The surface this nanobody covers on its target, a bacterial SnoaL-like domain-containing protein, takes in a loop rich in glycine and proline, part of a helix, several strands and the C-terminal tail.

Target sequence: MNTLEIANKLVALCKEGKFDEARVLYAPEAVSVEAGGPPGQSREAVGLAAIQAKGEWWTANHEVHSWQVAGPWPHDDRFIVGFKFDVTMKPTKQRFTMEEMALYTVKDGKIVREEFFYSMGQ

Starting nanobody: EVQLVESGGGLVQPGRSLTLSCAASGSTSGLYVMGWYRQAPGKQRELVAAILRDSPNYADSVKGRFTISRDNAKNSIYLQMNSLRPEDTALYYCARIDVHFSGKTYWGQGTQVTVSS

This is the structural model for those sequences.
């Protein structure tokens, strides 16, 4: 699959709420990068197993009420997708809107990098 | 490193007010909730109030009496506690809880609030 085909399939799966299934599009060595994080922890999750573990933690600690997916915006070997989640963070009972952009890089027909951008508001 | 230092606890009579402060030092990187938890003797630690960006959240038992606020210039949060009751007696902890990262909750050492006649 080329970049646009991967981008369209990713967006279709995410619109259906199939965020875990979208990881079939990922290379085993894919890297996920958060916009920021606490000291002493890498912003990078390296490898598909680490990315899956991060997603499992998110799902365990958040209740997703609704979501919206925008895009894709492809260019060369990359594409951007917009995400908007209405969520409750379970440990704090904080309900908020999580709005983020994701930049995906494609190599050899697989996603090799996702990089998230969001306001930290601090 | 992130360090949280609480202050403002004390002994007060029922119906009075206190303001707790929590000064944070170190990294401000990340998307995180700042909040107040409390633990009374023999009870589990419970959420009192939390704030993400400018959106506060309160436990039902303190709604209308307590107000959480944030001063980004001082990297601090506050808890205004009005109409204090004996059941508010507890050790109050400031906490930082990251939205995206597991296992990283930062806690202060706590400040004691005692509400007694």
């Amino acid at each position: 699959m080329n970049t646009l085909e991967i981008a369209n399939k990713l967006v279709a799966l995410c619109k259906e709420g199939k965020f875990d299934e979208a990881r079939v599009l990922y290379a085993p060595e894919a890297v996920s990068v958060e916009a920021g994080g606490p000291p002493g922890q890498s912003r990078e999750a390296v490898g598909l197993a680490a990315i899956q573990a991060k997603g499992e933690w998110w799902t365990a600690n958040h209740e997703v009420h609704s979501w919206q997916v925008a895009g894709p915006w492809p260019h060369d070997d990359r594409f951007i997708v917009g995400f908007k989640f209405d969520v409750t963070m379970k440990p704090t009972k904080q309900r908020f809107t999580m709005e983020e952009m994701a930049l995906y890089t494609v190599k050899d027909g697989k996603i090799v990098r996702e990089e998230f951008f969001y306001s930290m508001g601090q | 490193e992130v360090q949280l230092v609480e202050s403002g606890g004390g002994l007060v009579q029922p119906g009075r007010s206190l303001t707790l402060s929590c000064a944070a030092s170190g990294s401000t990187s990340g998307l995180y909730v700042m909040g107040w938890y409390r633990q009374a003797p023999g009870k589990q630690r419970e959420l009192v109030a939390a704030i993400l960006r400018d959106s506060p959240n309160y436990a039902d038992s303190v709604k209308g009496r307590f107000t959480i606020s944030r001063d980004n210039a001082k990297n601090s949060i506050y808890l205004q506690m009005n109409s204090l009751r004996p059941e508010d007696t507890a050790l109050y902890y400031c906490a930082r809880i990251d939205v995206h990262f597991s296992g990283k909750t930062y806690w202060g050492q706590g400040t004691q609030v005692t509400v007694s006649s």

Residues are numbered sequentially along each chain, not by an antibody scheme. At the start, the binder's CDR1 lies against target G37, P39 and the tail, CDR2 and the nearby framework follow target P91 to F96, and CDR3 reaches target E34, P38, W57 and Y118. All structures and binding effects here are computed, and only experiments could confirm them.

## Mutant 1: H100D

H100D, in CDR3, is predicted to weaken binding greatly. The histidine rests against target E34, W58, M98 and Y118, whereas the aspartate version cannot be placed reliably on the target. A likely cause is repulsion between the new negative charge and E34.

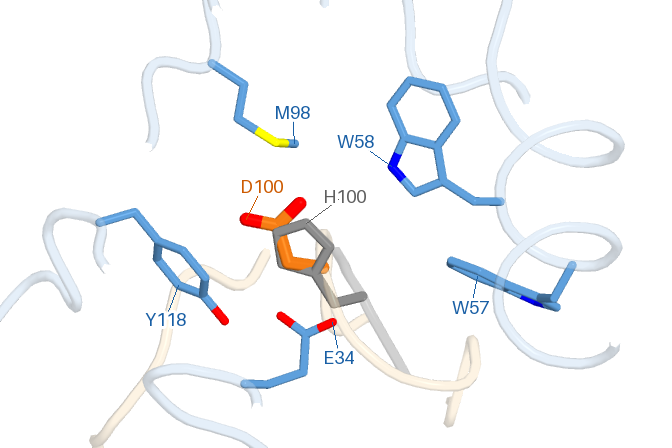
H100D, with the old side chain in gray, the new one in orange, and target E34, W57, W58, M98 and Y118 in blue. Here and below, any dashes link polar atoms that lie close in one sampled model; some don't hold up in repeat predictions, and the text doesn't count them.

## Mutant 2: P56S/N57Y

With P56S/N57Y in CDR2, the modelled interface improves. Position 56 only grazes target Q94 either way, while position 57 trades a hydrogen bond to the backbone of target T92 for packing against K93. Binder V33 also meets target Q94, and binder S55 bonds to the backbone of target R95.

An aromatic ring suits the long hydrocarbon stem of a lysine, though the two substitutions are not tested separately. Both carry forward in the best design so far.

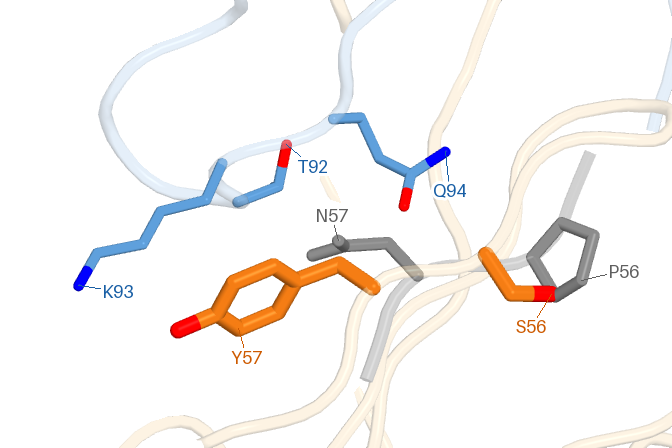
P56S/N57Y beside target T92, K93 and Q94.

## Mutant 3: S29F/S102F

Computed binding goes down with S29F/S102F. In CDR1, position 29 gives up a hydrogen bond to the backbone of target G37 and instead touches A35, G36 and M120. In CDR3, position 102 extends its reach from target W57 to A53 and K54. The added contact apparently does not repay the cost of fitting two bulky rings, and neither is kept.

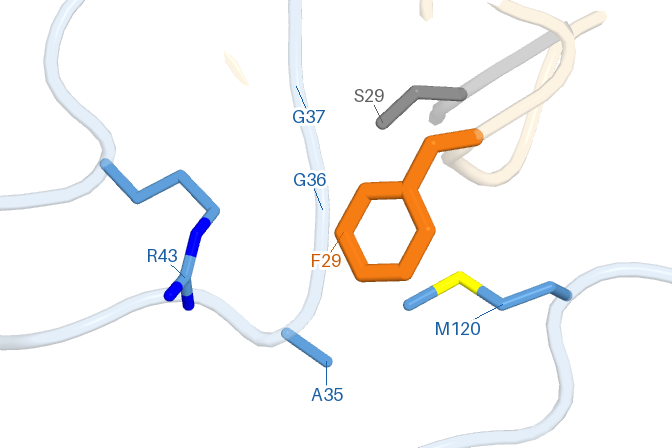
S29F near target A35, G36, G37 and M120.

## Mutant 4: S29F/D98S/S102F

S29F/D98S/S102F is expected to be a far weaker binder than the best design so far. The replaced residues contact target G37, P38 and W57, respectively. No trustworthy arrangement of the mutant complex emerges, so the loss cannot be traced to a particular contact.

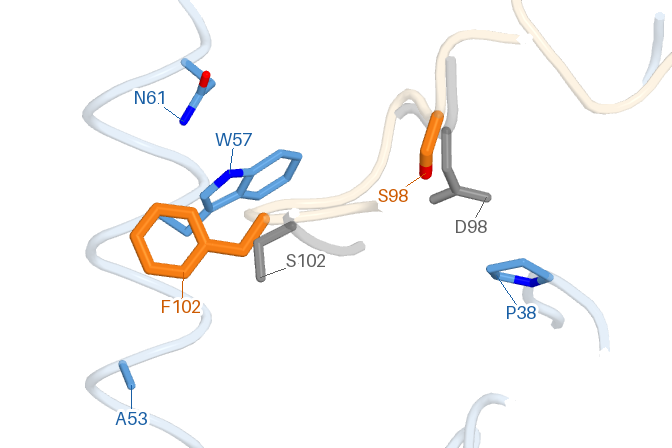
D98S and S102F laid onto the earlier design's pose, near target P38, A53, W57 and N61.

## Mutant 5: D98V/H100V/F101W

The modelled interaction gets much weaker with D98V/H100V/F101W, all in CDR3. Binder V98 stays on target P38, but V100 loses target E34 and W58, resting on M98 and Y118. Binder W101 keeps target E34 while leaving G37, P38 and Q41 for R43, A45 and K54. Removing a polar side chain beside E34 or loosening the hold on the target loop could each contribute.

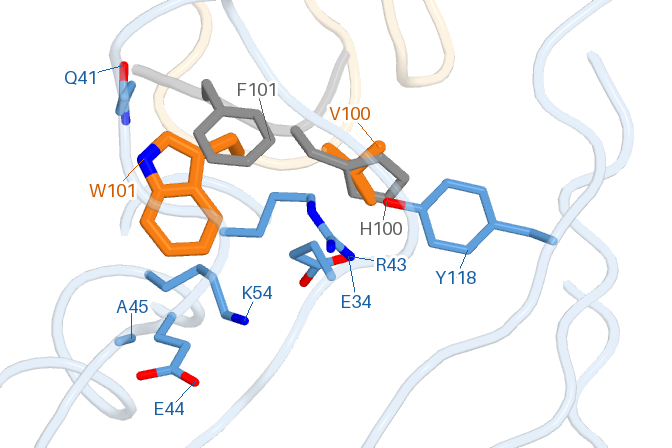
H100V and F101W among target E34, Q41, R43, A45, K54 and Y118.

## Mutant 6: S102F

On its own, S102F is predicted to weaken binding. Serine and phenylalanine both lie against target W57, so the contacts do not explain the drop. The best design so far still carries only P56S/N57Y.

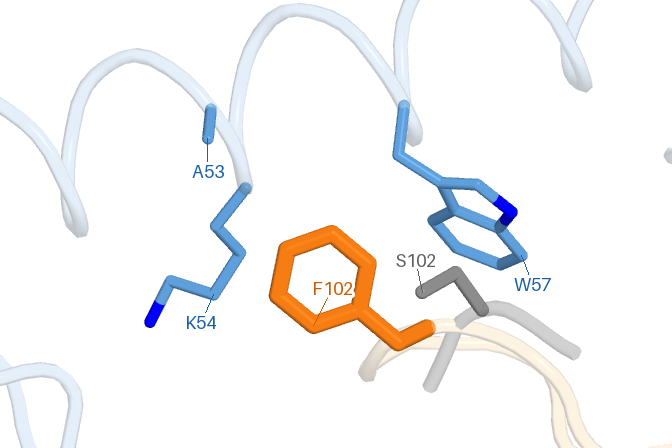
S102F beside target A53, K54 and W57.

## Mutant 7: D98S/H100R/S102F

Computed binding goes up with D98S/H100R/S102F. Binder R100 stays against target Y118, leaves W58 and forms salt bridges with target E34 and E100. The rest of CDR3 rearranges: S98 comes off target P38, F102 moves to target E34 and R43 through A45, and F101 shifts to target K54 and W57.

A long, positive side chain suits a pair of glutamates, making arginine a plausible source of the gain, although it is not tested alone. All three substitutions are kept.

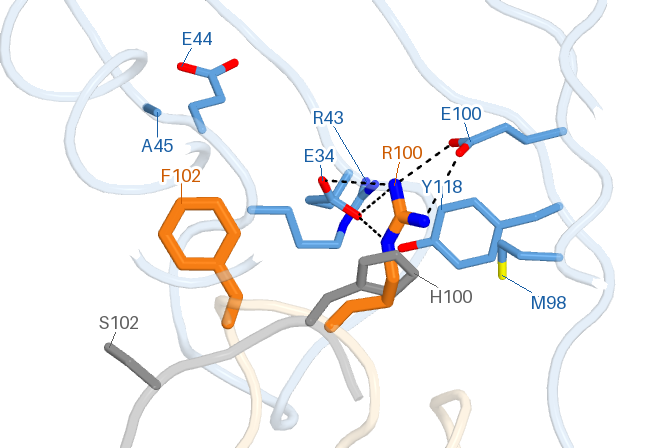
H100R and S102F with target E34, R43, E44, A45, E100 and Y118.

## Mutant 8: R100K/F101W/F102A

R100K/F101W/F102A leaves computed binding about the same. Lysine preserves the salt bridges to target E34 and E100, suggesting that either positive residue can serve. Binder W101 spreads over target E34, G37, P38, R43 and K54, perhaps making up for the small A102, which touches only target W57. The set is not adopted.

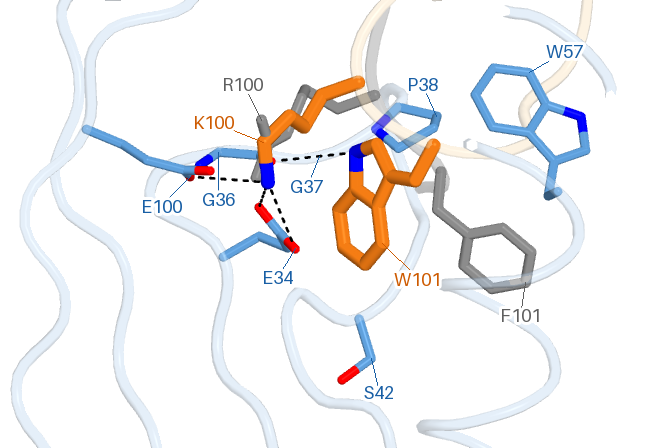
R100K and F101W near target E34, G37, P38, W57 and E100.

## Mutant 9: A50S

A50S, in CDR2, is predicted to strengthen binding. The alanine already bonds to target Q94 through its backbone. Serine retains that link and adds side-chain hydrogen bonds to Q94 and the backbone of target T92. A small hydroxyl seems to fit this polar spot well enough to outweigh the hydrogen bonds that binder R53 and S55 lose elsewhere. S50 joins the best design so far.

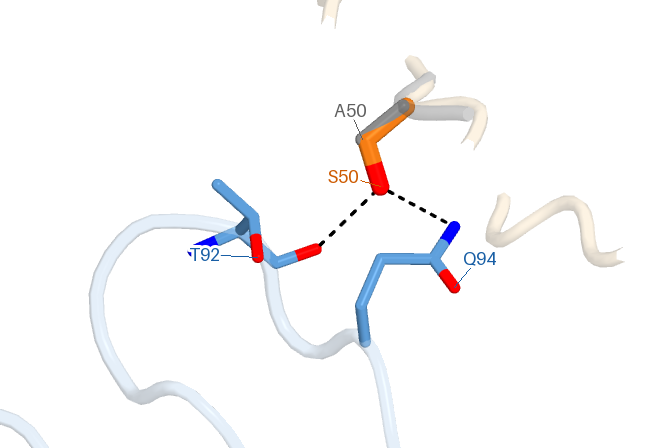
A50S next to target T92 and Q94.

## Mutant 10: S50A/S98D/F101L

With S50A/S98D/F101L, the modelled interaction is essentially unchanged in strength. Position 50 loses its hydrogen bonds to target T92 and Q94. Meanwhile, binder D98 returns to target P38, and L101 leaves the target helix for E34 and P38, bonding to Q41 through its own backbone. Gains in CDR3 may offset the loss in CDR2, and the best design so far stands.

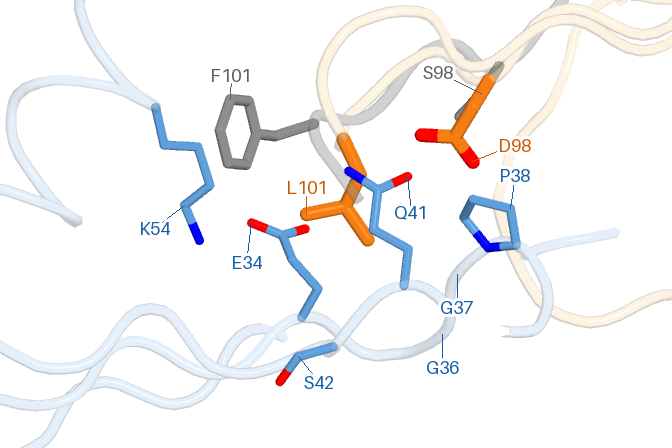
S98D and F101L around target E34, G37, P38 and Q41.

## Mutant 11: L31Q

The modelled interface deteriorates with L31Q in CDR1. Leucine sits against target M98, whereas glutamine lies on M120, and binder R100 loses its salt bridge to target E34. A polar amide is probably a poorer partner for these methionines, and the disturbance appears to spread into CDR3.

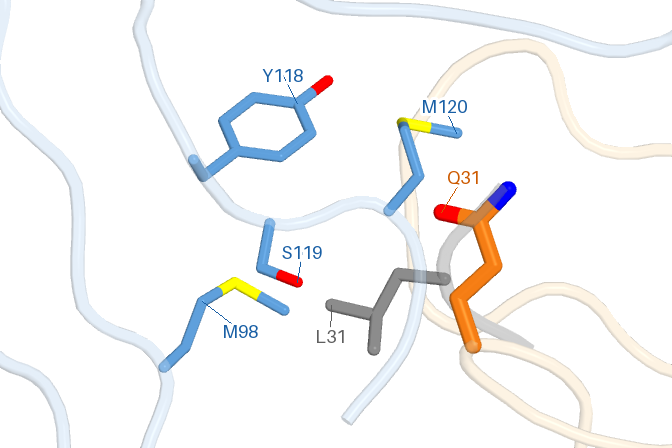
L31Q near target M98, Y118, S119 and M120.

## Mutant 12: I97P/S98A/K104V

Computed binding goes down sharply with I97P/S98A/K104V. Of these CDR3 residues, only I97 makes firm contact beforehand, with target M89 and T92. The mutant has no dependable binding geometry. Proline may distort the base of the loop by restricting its backbone, but its effect cannot be separated from the others.

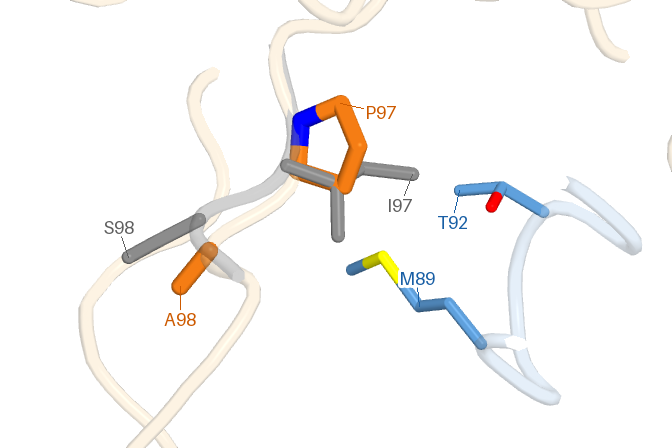
I97P and S98A laid onto the earlier design's pose, beside target M89 and T92.

## Mutant 13: L31Y

The L31Y mutant is expected to be a weaker binder. Tyrosine keeps leucine's contact with target M98 and adds F96, M120 and G121, so lost contacts do not account for the result. The rigid ring and its hydroxyl may simply fit less comfortably than leucine.

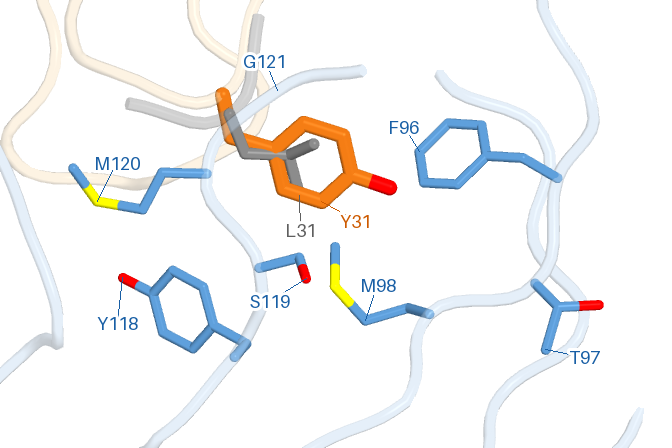
L31Y among target F96, M98, M120 and G121.

## Mutant 14: Y32T

Y32T, also in CDR1, makes the modelled interaction weaker. The tyrosine lies against Q122, the target's last residue, and hydrogen-bonds to it through its own backbone. Threonine makes no lasting contact with the target, probably because it is too short to support the tail.

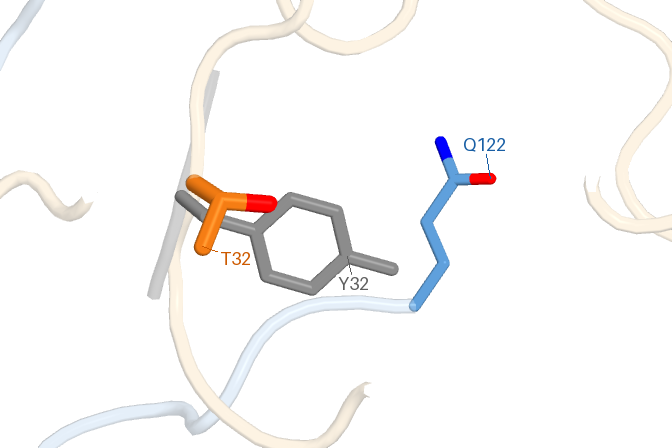
Y32T beside target Q122.

## Mutant 15: S98L

With S98L in CDR3, the modelled interface improves. Serine only brushes target W57 and M89, while leucine settles against P38, whose ring is a natural partner for a nonpolar side chain. Binder R53 also gains hydrogen bonds to the backbone of target S119 and G121, and binder L31 reaches target M120. These gains seem to outweigh binder I97 and V99 coming off target M89, and L98 is carried forward.

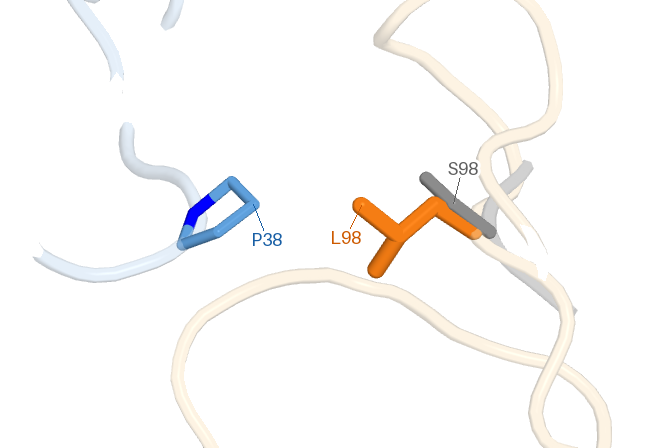
S98L beside target P38.

## Mutant 16: F102A

F102A is predicted to weaken binding. In the best design so far, F102 covers A53, K54 and W57 on the target helix and makes a backbone hydrogen bond to W57. Alanine retains only the packing against W57. Since phenylalanine is unfavorable in mutant 6, its value probably depends on the surrounding CDR3, which now includes L98 and R100.

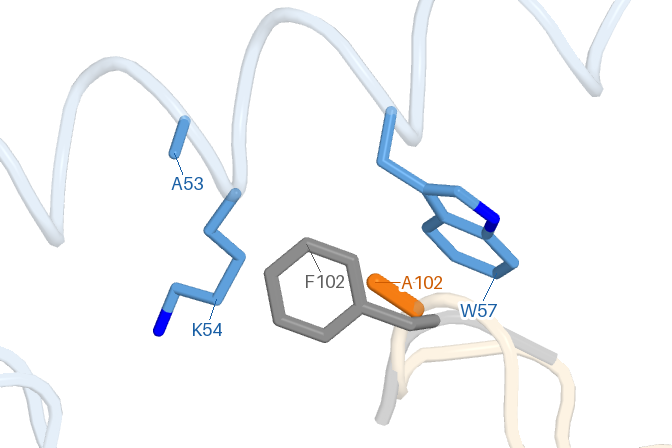
F102A next to target A53, K54 and W57.

## Mutant 17: L31V

Computed binding goes down with L31V. Valine keeps target M120 but exchanges M98 for Y118, and target Q122 loses both its packing with binder Y32 and its hydrogen bond with binder N72. Being nonpolar is apparently not enough here, and leucine's length and shape seem to matter too.

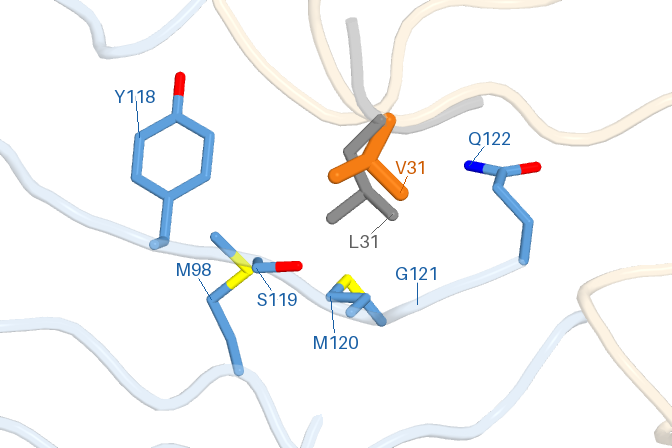
L31V near target M98, Y118, M120 and Q122.

## The final design

The best design overall is mutant 15, which carries A50S/P56S/N57Y/D98L/H100R/S102F relative to the start and is expected to be a much stronger binder.

Final sequence: EVQLVESGGGLVQPGRSLTLSCAASGSTSGLYVMGWYRQAPGKQRELVASILRDSSYYADSVKGRFTISRDNAKNSIYLQMNSLRPEDTALYYCARILVRFFGKTYWGQGTQVTVSS

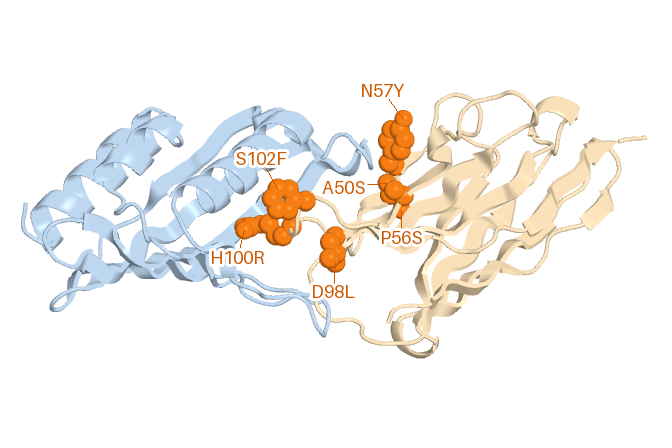
The whole final complex, with the target in pale blue, the binder in pale orange and the side chains that differ from the start as orange spheres.

## What this target wants from a binder

In CDR3, the predictions favor a long, positive side chain at position 100, arginine or perhaps lysine, facing target E34 and E100. Around it they favor nonpolar packing: leucine at 98 on target P38, a large hydrophobic residue at 101 against the same loop and, with those neighbors in place, phenylalanine at 102 on the helix.

In CDR2, they favor serine at 50 to hydrogen-bond with target T92 and Q94, and tyrosine at 57 against target K93, tested only alongside serine at 56. In CDR1, they favor keeping L31 on the target's methionines and Y32 against its tail.

The predictions argue against a negative charge at binder position 100, against polar, bulkier or shorter replacements for L31, and against shrinking Y32. Phenylalanine at 29, proline at 97 and valine at 100 also deserve caution, though each appears only in combination with other substitutions.